# Shaping a nanobody against a bacterial nucleotidyl transferase domain

Target sequence: MTDSKKHEVLVKKELTRILRVIRERYQPLKVILYGSTVTGQINEWSDIDLVVIKNTKRRFYDRIGEVVKLVKPRESLDVLVYTPEEYARLTKESWFVGEEVTKKGKVIYAV

Starting nanobody (VHH): QVQLVESGGGVVQPGRSLRLSCAASGFTIYKHLTGWYRQAPGKQRELVASIAPDGGGKYYADSVKGRFTISRDNSKNTMYLQMNSLKPEDTAVYYCAKITYLGDGGEDNVWGQGTQVTVSS

The predicted pose of the binder on its target:
């Protein structure tokens, strides 16, 4: 098994664990996977890239810290948390959110 | 290979301006939380400013609000810190970083080598 294949297995196991923790303990409306993990181009430098949709009044950076403290990731994790209103707006106004998250991403959990 | 290279530091008089640049390679700067930290002699490294992917906004430490502006040029994969109205207390080594949420206090950040900013009368 190549180093990339070994890392791919670890990343997929970690994603399953992270999603379970987020679903059970954070209880978001939606979780979207994007980036190399969706495309299958996983290498030893690849991050797990998640967008989480949650009703929250917390400040942007506090949301991210909250999720990281719950999950305690074992692999590289980049997580962003948007409210539904923020996400709807950014899908229209942001090339990154519209193209890479909404169009190319994969919804891996939704209520 | 993820790499960040700072430039633009120097020695300036109080009240003057400097612009720091951070050229990124090995990752796409606009997909990630990135920012500027500084470390004065004998002190801990502190977050000065950060910029998130679209929608996340910008953050500034209270000590620099209104004086410093963070920005990025996505076409050049480069982040900037415009530092106006510089004070002697802004003297520090400034580091750019790809900010990771995998540890406390920025332990898992990817750091540049740093650039010295000295504000002296």
């Amino acid at each position: 098994m190549t180093d990339s294949k070994k890392h791919e297995v670890l990343v997929k196991k970690e994603l399953t664990r992270i999603l379970r923790v987020i679903r059970e303990r954070y209880q978001p409306l939606k979780v979207i996977l994007y980036g190399s993990t969706v495309t299958g181009q996983i290498n030893e430098w690849s991050d797990i890239d998640l967008v989480v949709i949650k009703n929250t009044k917390r400040r942007f950076y506090d949301r991210i810290g909250e999720v990281v403290k719950l999950v305690k990731p074992r692999e590289s994790l980049d997580v962003l948390v948007y409210t539904p209103e923020e996400y709807a707006r950014l899908t229209k106004e942001s090339w990154f959110v519209g193209e890479e998250v909404t169009k190319k991403g994969k919804v891996i959990y939704a209520v | 290979q993820v790499q960040l290279v700072e430039s633009g530091g120097g020695v300036v008089q109080p009240g003057r301006s400097l612009r720091l640049s951070c050229a990124a390679s090995g990752f796409t700067i606009y997909k990630h939380l990135t920012g500027w930290y500084r470390q004065a002699p004998g002190k801990q490294r502190e977050l000065v400013a950060s910029i998130a992917p679209d929608g996340g906004g910008k953050y500034y430490a209270d000590s620099v609000k209104g004086r410093f502006t963070i920005s990025r040029d996505n076409s050049k994969n480069t982040m900037y810190l415009q530092m106006n109205s510089l004070k002697p207390e802004d003297t520090a080594v400034y580091y750019c970083a790809k900010i990771t949420y995998l540890g406390d206090g920025g332990e898992d950040n990817v750091w540049g080598q740093g650039t010295q900013v000295t504000v002296s009368s």

The target was a bacterial polymerase nucleotidyl transferase domain-containing protein. Nothing was measured in a lab: the structures and the effect of every swap were computed. Numbering runs sequentially along each chain, not by an antibody scheme.

The starting nanobody used all three binding loops. CDR1 met the target's Trp95, Phe96 and Glu100 on a helix, and Asp78 on a strand. CDR2 lay against target Phe60 and Tyr61 and reached Leu80, Tyr82, Ser94 and Phe96. CDR3 covered target Ile64, Val68 and the loop around Glu75, and formed a salt bridge with Asp47. Each round was built on, and compared with, the best design so far, called the parent sequence.

## CDR1, CDR2 and the target's aromatic residues

Round 1 made the swap A52L in CDR2, where the binder's Ala52 rested against target Phe60. The prediction for A52L: a worse binder. The variant could not be placed reliably on the target, so its contacts were unknown. Probably a space suited to alanine's methyl group could not take leucine's three extra carbons.

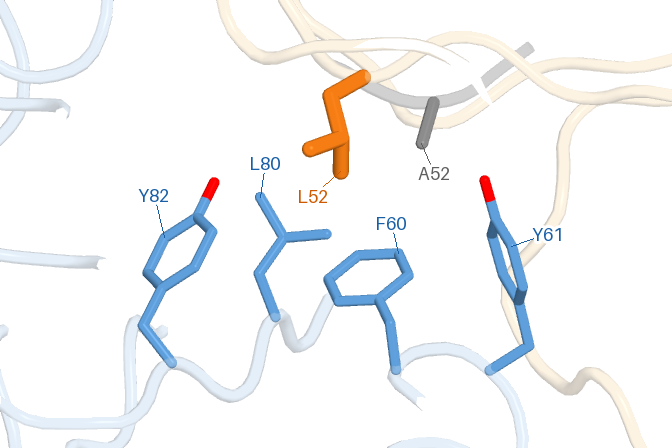
The A52L swap beside target Phe60, Tyr61, Leu80 and Tyr82, with the old side chain in gray, the new one in orange and target residues in blue. Throughout, dashed lines are the polar contacts of just the one model drawn; some don't hold up in repeat predictions, and the text doesn't count them.

Round 2 tested Y30L in CDR1, replacing a tyrosine that lay against target Trp95. The substitution was predicted to reduce affinity for the target, and no dependable bound structure emerged. Leucine is hydrophobic too, but its branched shape may have fitted this spot beside the flat indole ring less well.

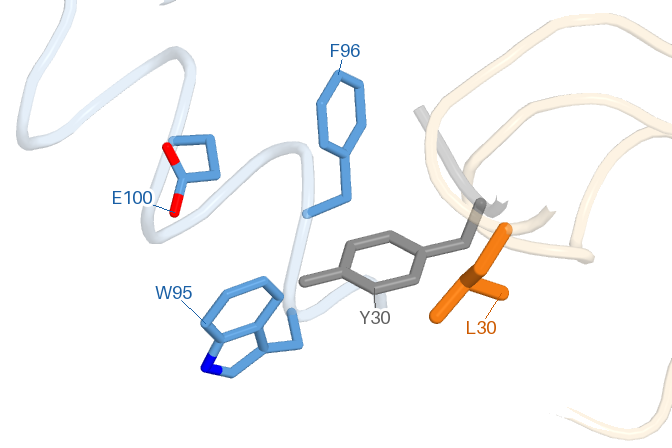
Y30L beside target Trp95, Phe96 and Glu100.

Round 3 introduced P53W, at a CDR2 proline nestled against target Leu80 and Phe96. The variant showed reduced binding in the prediction, and its position on the target was uncertain. Proline is compact and restrains the backbone, so tryptophan may have both crowded the site and loosened the loop.

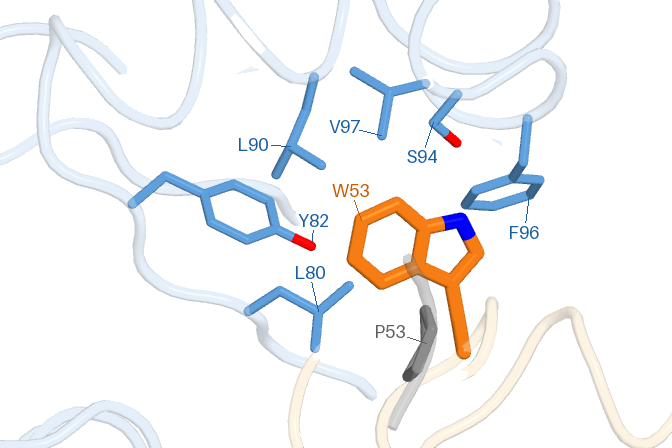
P53W among target Leu80, Tyr82, Phe96 and Val97.

Round 4 combined two swaps, Y30D/G55R. The binder's Tyr30 leaned on target Trp95, while its Gly55 only grazed target Tyr82 and Leu90. The computed result: a weaker binder, with no trustworthy placement. A charge beside the tryptophan or the loss of a flexible glycine could each have been costly, but their effects could not be separated.

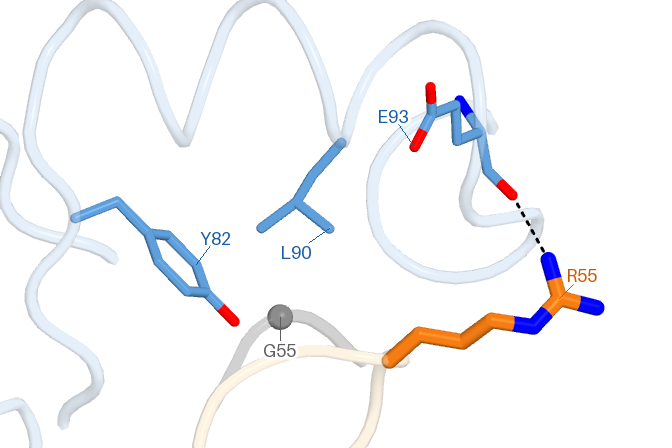
G55R near target Tyr82, Leu90 and Glu93.

Round 5 made H32E in CDR1, where histidine touched target Asp78 and hydrogen-bonded to it. The substitution lowered the predicted affinity and left the binding geometry unresolved. A likely reason was that glutamate replaced a possible hydrogen-bond donor with a negative charge, next to an already acidic surface.

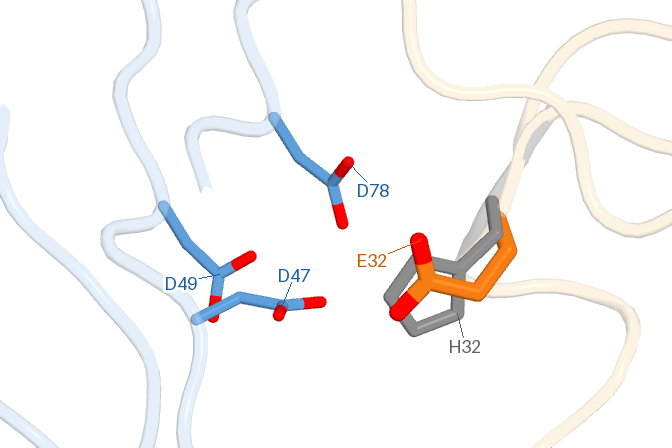
H32E, laid onto the parent's pose, with target Asp47, Asp49 and Asp78.

Round 6 tried D54L in CDR2. The binder's Asp54 sat against target Ser94 and hydrogen-bonded to it, and also made a backbone hydrogen bond to target Tyr82. The D54L variant showed weaker modelled binding, without a reliable complex to inspect. Leucine is close to aspartate in shape, which suggested that the polar group was what mattered.

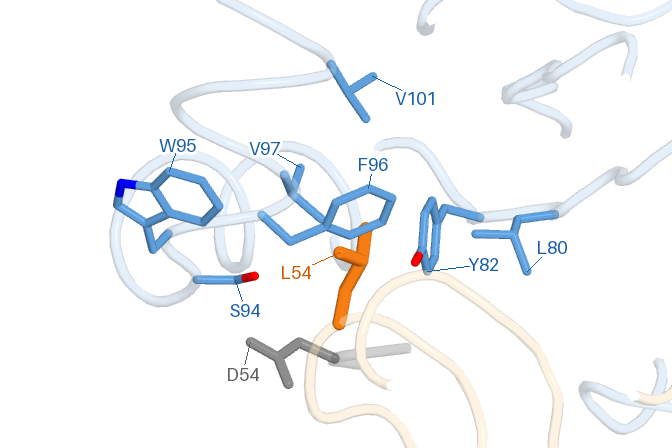
D54L, superimposed on the parent's pose, with target Leu80, Tyr82, Ser94 and Phe96.

Round 7 replaced the same aspartate, the partner of target Ser94 and Tyr82, with an aromatic ring. The forecast for D54F: a worse binder, again with no settled orientation. Despite the many hydrophobic target residues nearby, neither nonpolar replacement had helped, plausibly because neither side chain could hydrogen-bond.

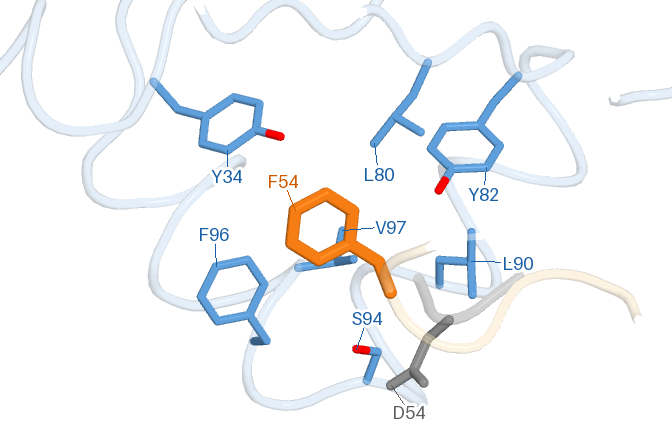
D54F among target Tyr34, Leu80, Tyr82, Ser94 and Phe96.

## CDR3 and the target loop around Pro73

Round 8 made D108N in CDR3, at an aspartate with no lasting contact with the target. The substitution enhanced predicted affinity and entered the parent sequence. Asn108 made no steady contact either, so the contacts did not explain the gain. Removing a negative charge might have eased the approach to the target's acidic residues.

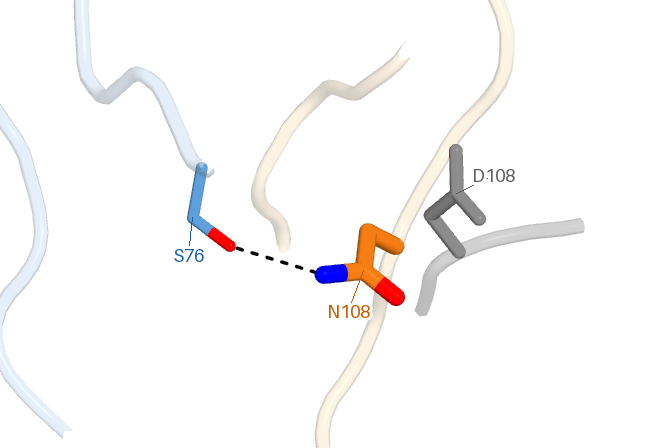
D108N near target Ser76.

Round 9 paired swaps in CDR2 and CDR3, I51W/G103L. The binder's Ile51 only brushed target Tyr61, while its Gly103 shared a main-chain hydrogen bond with target Pro73. The variant showed greatly reduced binding in the prediction and could not be positioned with confidence. Leucine may have disfavored a backbone shape open to glycine, or tryptophan may have disturbed the nanobody's own packing. Neither swap was tested alone.

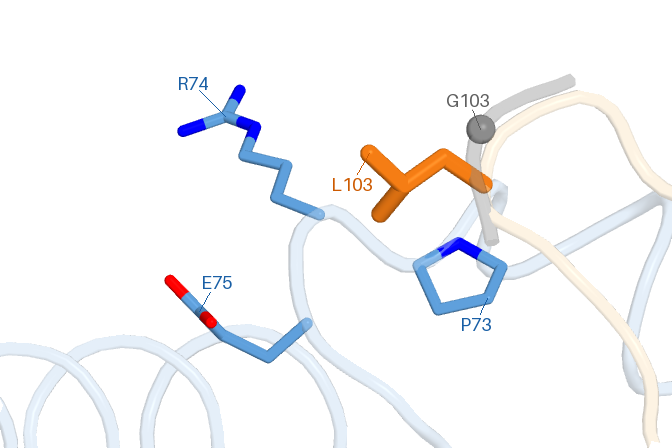
G103L beside target Pro73, Arg74 and Glu75.

## CDR2 along the target's Phe60 and Tyr61

Round 10 tested G57N, at a CDR2 glycine that had no consistent target partner. The prediction for G57N: a far better binder, which became the parent sequence. Asn57 settled against target Phe60 and made a backbone hydrogen bond to target Tyr61.

Other contacts shifted too. The binder's Asp54 now pressed against target Tyr82 and Leu90, and bonded to Tyr82 through its side chain instead of its backbone, while the binder's Tyr30 and Lys31 lost their packing with target Phe96. The gain probably reflected better seating of CDR2 as a whole, along with the new contacts at position 57.

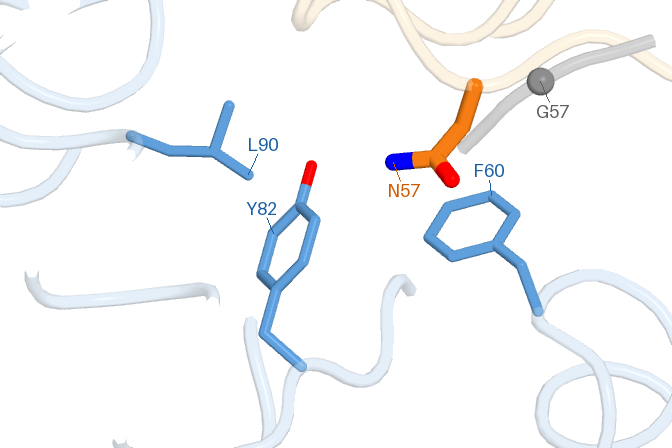
G57N with target Phe60, Tyr82 and Leu90.

Round 11 made N57I/G105M, replacing the asparagine that met target Phe60 and Tyr61 and a CDR3 glycine that skimmed target Val68. Together the substitutions sharply reduced computed affinity. Ile57 still touched Phe60 but lacked the backbone bond to Tyr61, and Met105 found no stable partner. The binder's Asp54 lost its packing with target Tyr82 and a backbone bond to Ser94, although its Lys31 regained target Phe96. Covering Phe60 was perhaps not enough to seat CDR2, but the methionine may also have contributed.

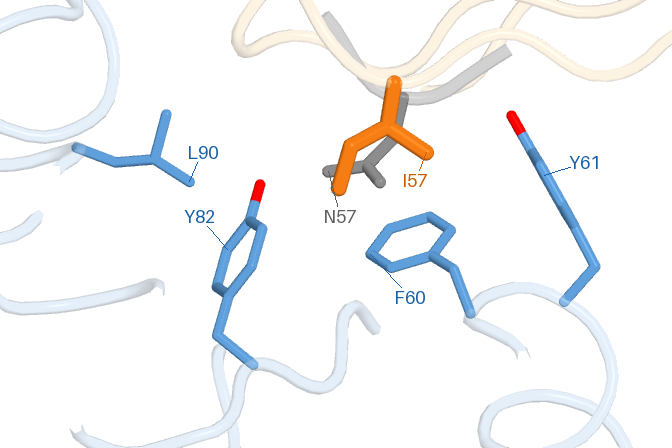
N57I with target Phe60, Tyr61, Tyr82 and Leu90.

Round 12 tried S50G, removing a binder hydroxyl that hydrogen-bonded to target Tyr61. The variant showed essentially unchanged predicted binding and was not kept. Gly50 made only glancing contact with Tyr61, while the binder's Thr100 gained a hydrogen bond to the backbone of target Leu77. The serine's bond may have been worth little, or the new one may have offset its loss.

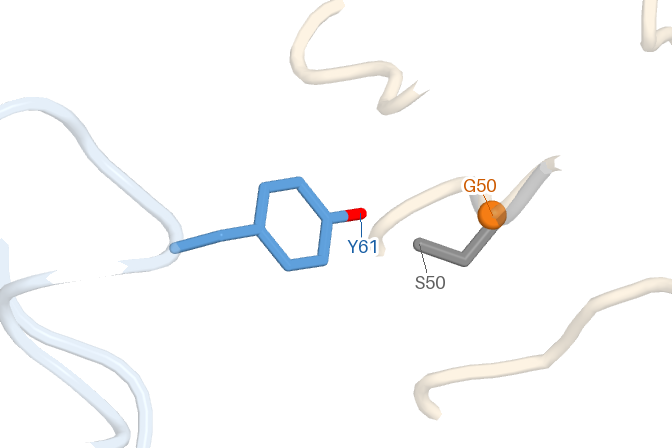
S50G beside target Tyr61.

Round 13 introduced K58Y, at a CDR2 lysine that scarcely reached target Tyr61. The computed result: no real change in binding, so the parent sequence stood. Tyr58 remained just as peripheral, which probably explained why exchanging a charge for a ring mattered so little.

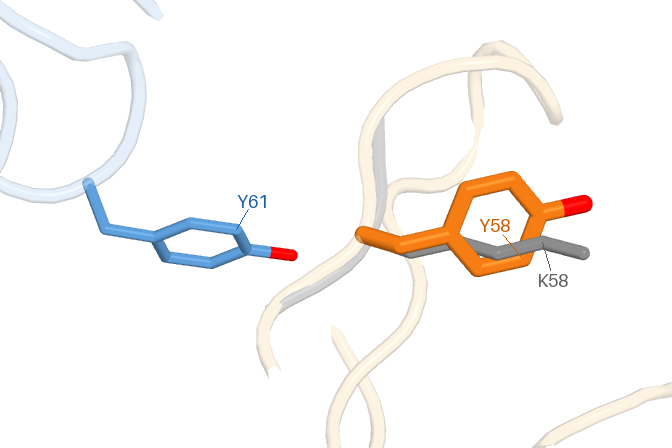
K58Y near target Tyr61.

Round 14 made A52I. In this parent sequence, the binder's Ala52 both touched target Phe60 and made a backbone hydrogen bond to target Tyr61. The substitution was predicted to reduce affinity severely, and it yielded no credible bound arrangement. Together with the leucine result, this pointed to a space too tight for a bulky side chain, however hydrophobic.

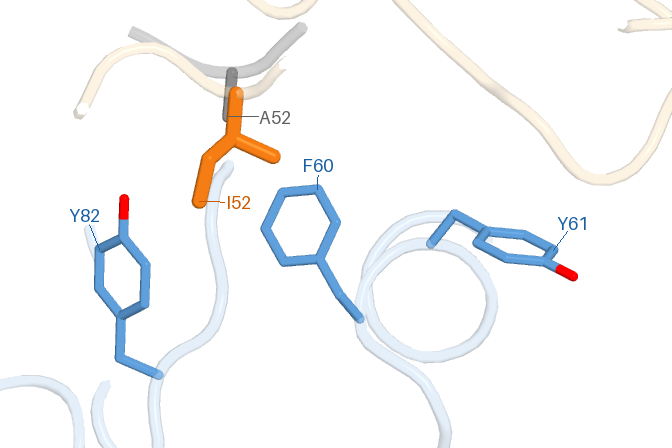
A52I beside target Phe60, Tyr61 and Tyr82.

## The edges of CDR1, CDR2 and CDR3

Round 15 combined K31R/T100S. The binder's Lys31 lay against target Trp95 and Glu100, forming a salt bridge with the latter, and its Thr100 lightly touched target Asp47, Ser76, Leu77 and Asp78. The variant showed about the same modelled binding and was not carried forward. Arg31 kept the salt bridge but no longer packed against Trp95, and Ser100 hydrogen-bonded to target Ser76. Preserving the positive charge and the hydroxyl may have been sufficient, though opposing effects could also have cancelled.

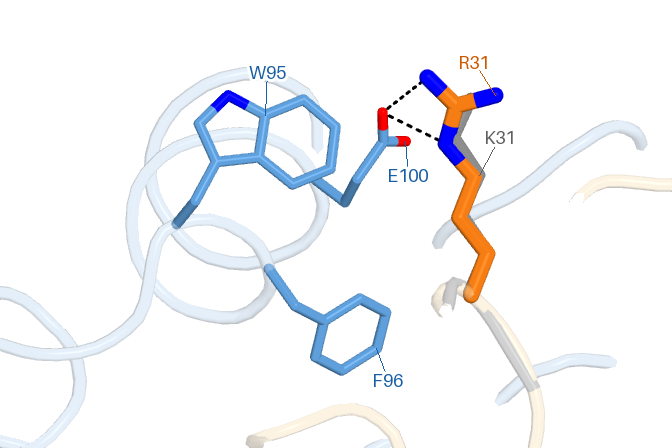
K31R with target Trp95, Phe96 and Glu100.

Round 16 tested Y30N/G56F. The binder's Tyr30 rested on target Trp95, and its Gly56 had no persistent contact. The prediction for the pair: a better binder, and both swaps joined the parent sequence. Asn30 still met Trp95, while Phe56 spread over target Leu90, Glu93 and Ser94. The binder's Thr100 also gained hydrogen bonds to target Asp78 and the Leu77 backbone. The surface newly covered by the phenyl ring offered a plausible explanation, but neither swap was isolated, so the credit belonged to the pair.

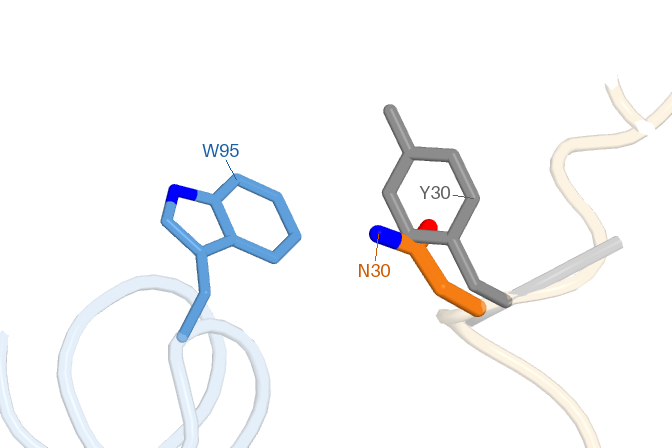
Y30N beside target Trp95.

Round 17 made K58P, at the binder lysine on the fringe of target Tyr61. The substitution reduced predicted affinity and was dropped. Pro58 hardly touched Tyr61 either, but the binder's Ser50 lost its hydrogen bond to that residue. Because tyrosine had been tolerated at position 58, and removing the Ser50 side chain had been neutral, the likelier cause was proline's effect on the backbone: it restricts rotation and has no amide hydrogen to donate.

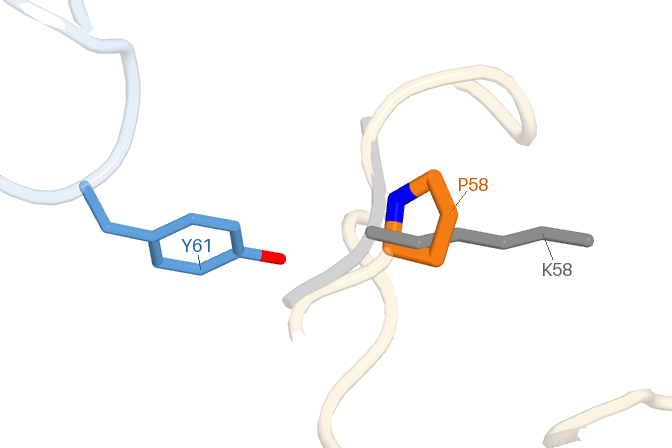
K58P near target Tyr61.

## The whole interface

The best design was the round 16 variant, which carried Y30N/G56F/G57N/D108N. It was predicted to bind far better than the starting nanobody, with a confidently modelled interface.

Final sequence: QVQLVESGGGVVQPGRSLRLSCAASGFTINKHLTGWYRQAPGKQRELVASIAPDGFNKYYADSVKGRFTISRDNSKNTMYLQMNSLKPEDTAVYYCAKITYLGDGGENNVWGQGTQVTVSS

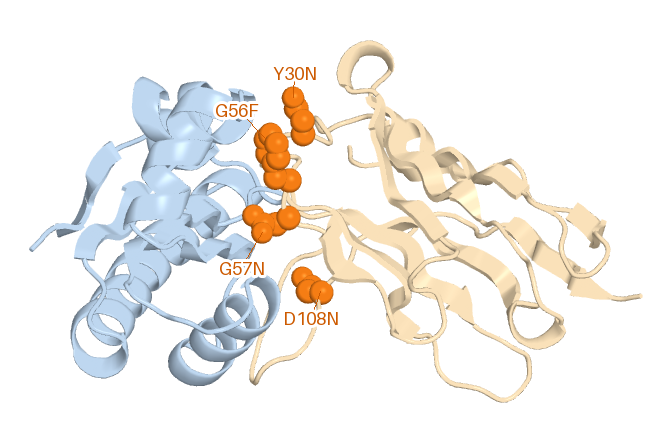
The final complex, with the target in pale blue, the binder in pale orange and the side chains that differ from the start as orange spheres.

The predictions favored a closely fitted CDR2 above all. They preferred a small alanine at binder position 52 against target Phe60, a compact proline at 53 against Leu80 and Phe96, and a hydrogen-bonding aspartate at 54 by Tyr82 and Ser94. Asparagine at 57, meeting target Phe60 and Tyr61, gave the largest predicted gain. Phenylalanine at 56, over target Leu90, Glu93 and Ser94, was favored in combination with asparagine at 30.

Around this core, the favored design kept positive charges at binder positions 31 and 98, opposite target Glu100 and Asp47. Its Leu33 and Tyr59 lay against target Tyr61, and its Tyr101 covered target Ile64 and Val68, although those three residues and Lys98 were never varied. CDR3 added hydrogen bonds from Thr100 to target Leu77 and Asp78 and from Gly103 to target Pro73. In the final complex, its uncharged Asn108 also bonded to target Ser76.

The predictions tolerated glycine at binder position 50 and tyrosine at 58. They argued against bulk at 52 or 53, hydrophobic side chains at 54, leucine at 30, an acid at 32 and proline at 58. The pairs Y30D/G55R, I51W/G103L and N57I/G105M were also disfavored. Overall, they favored adding side chains where CDR2 had room, while preserving its tight fits and the polar contacts at 54 and 57.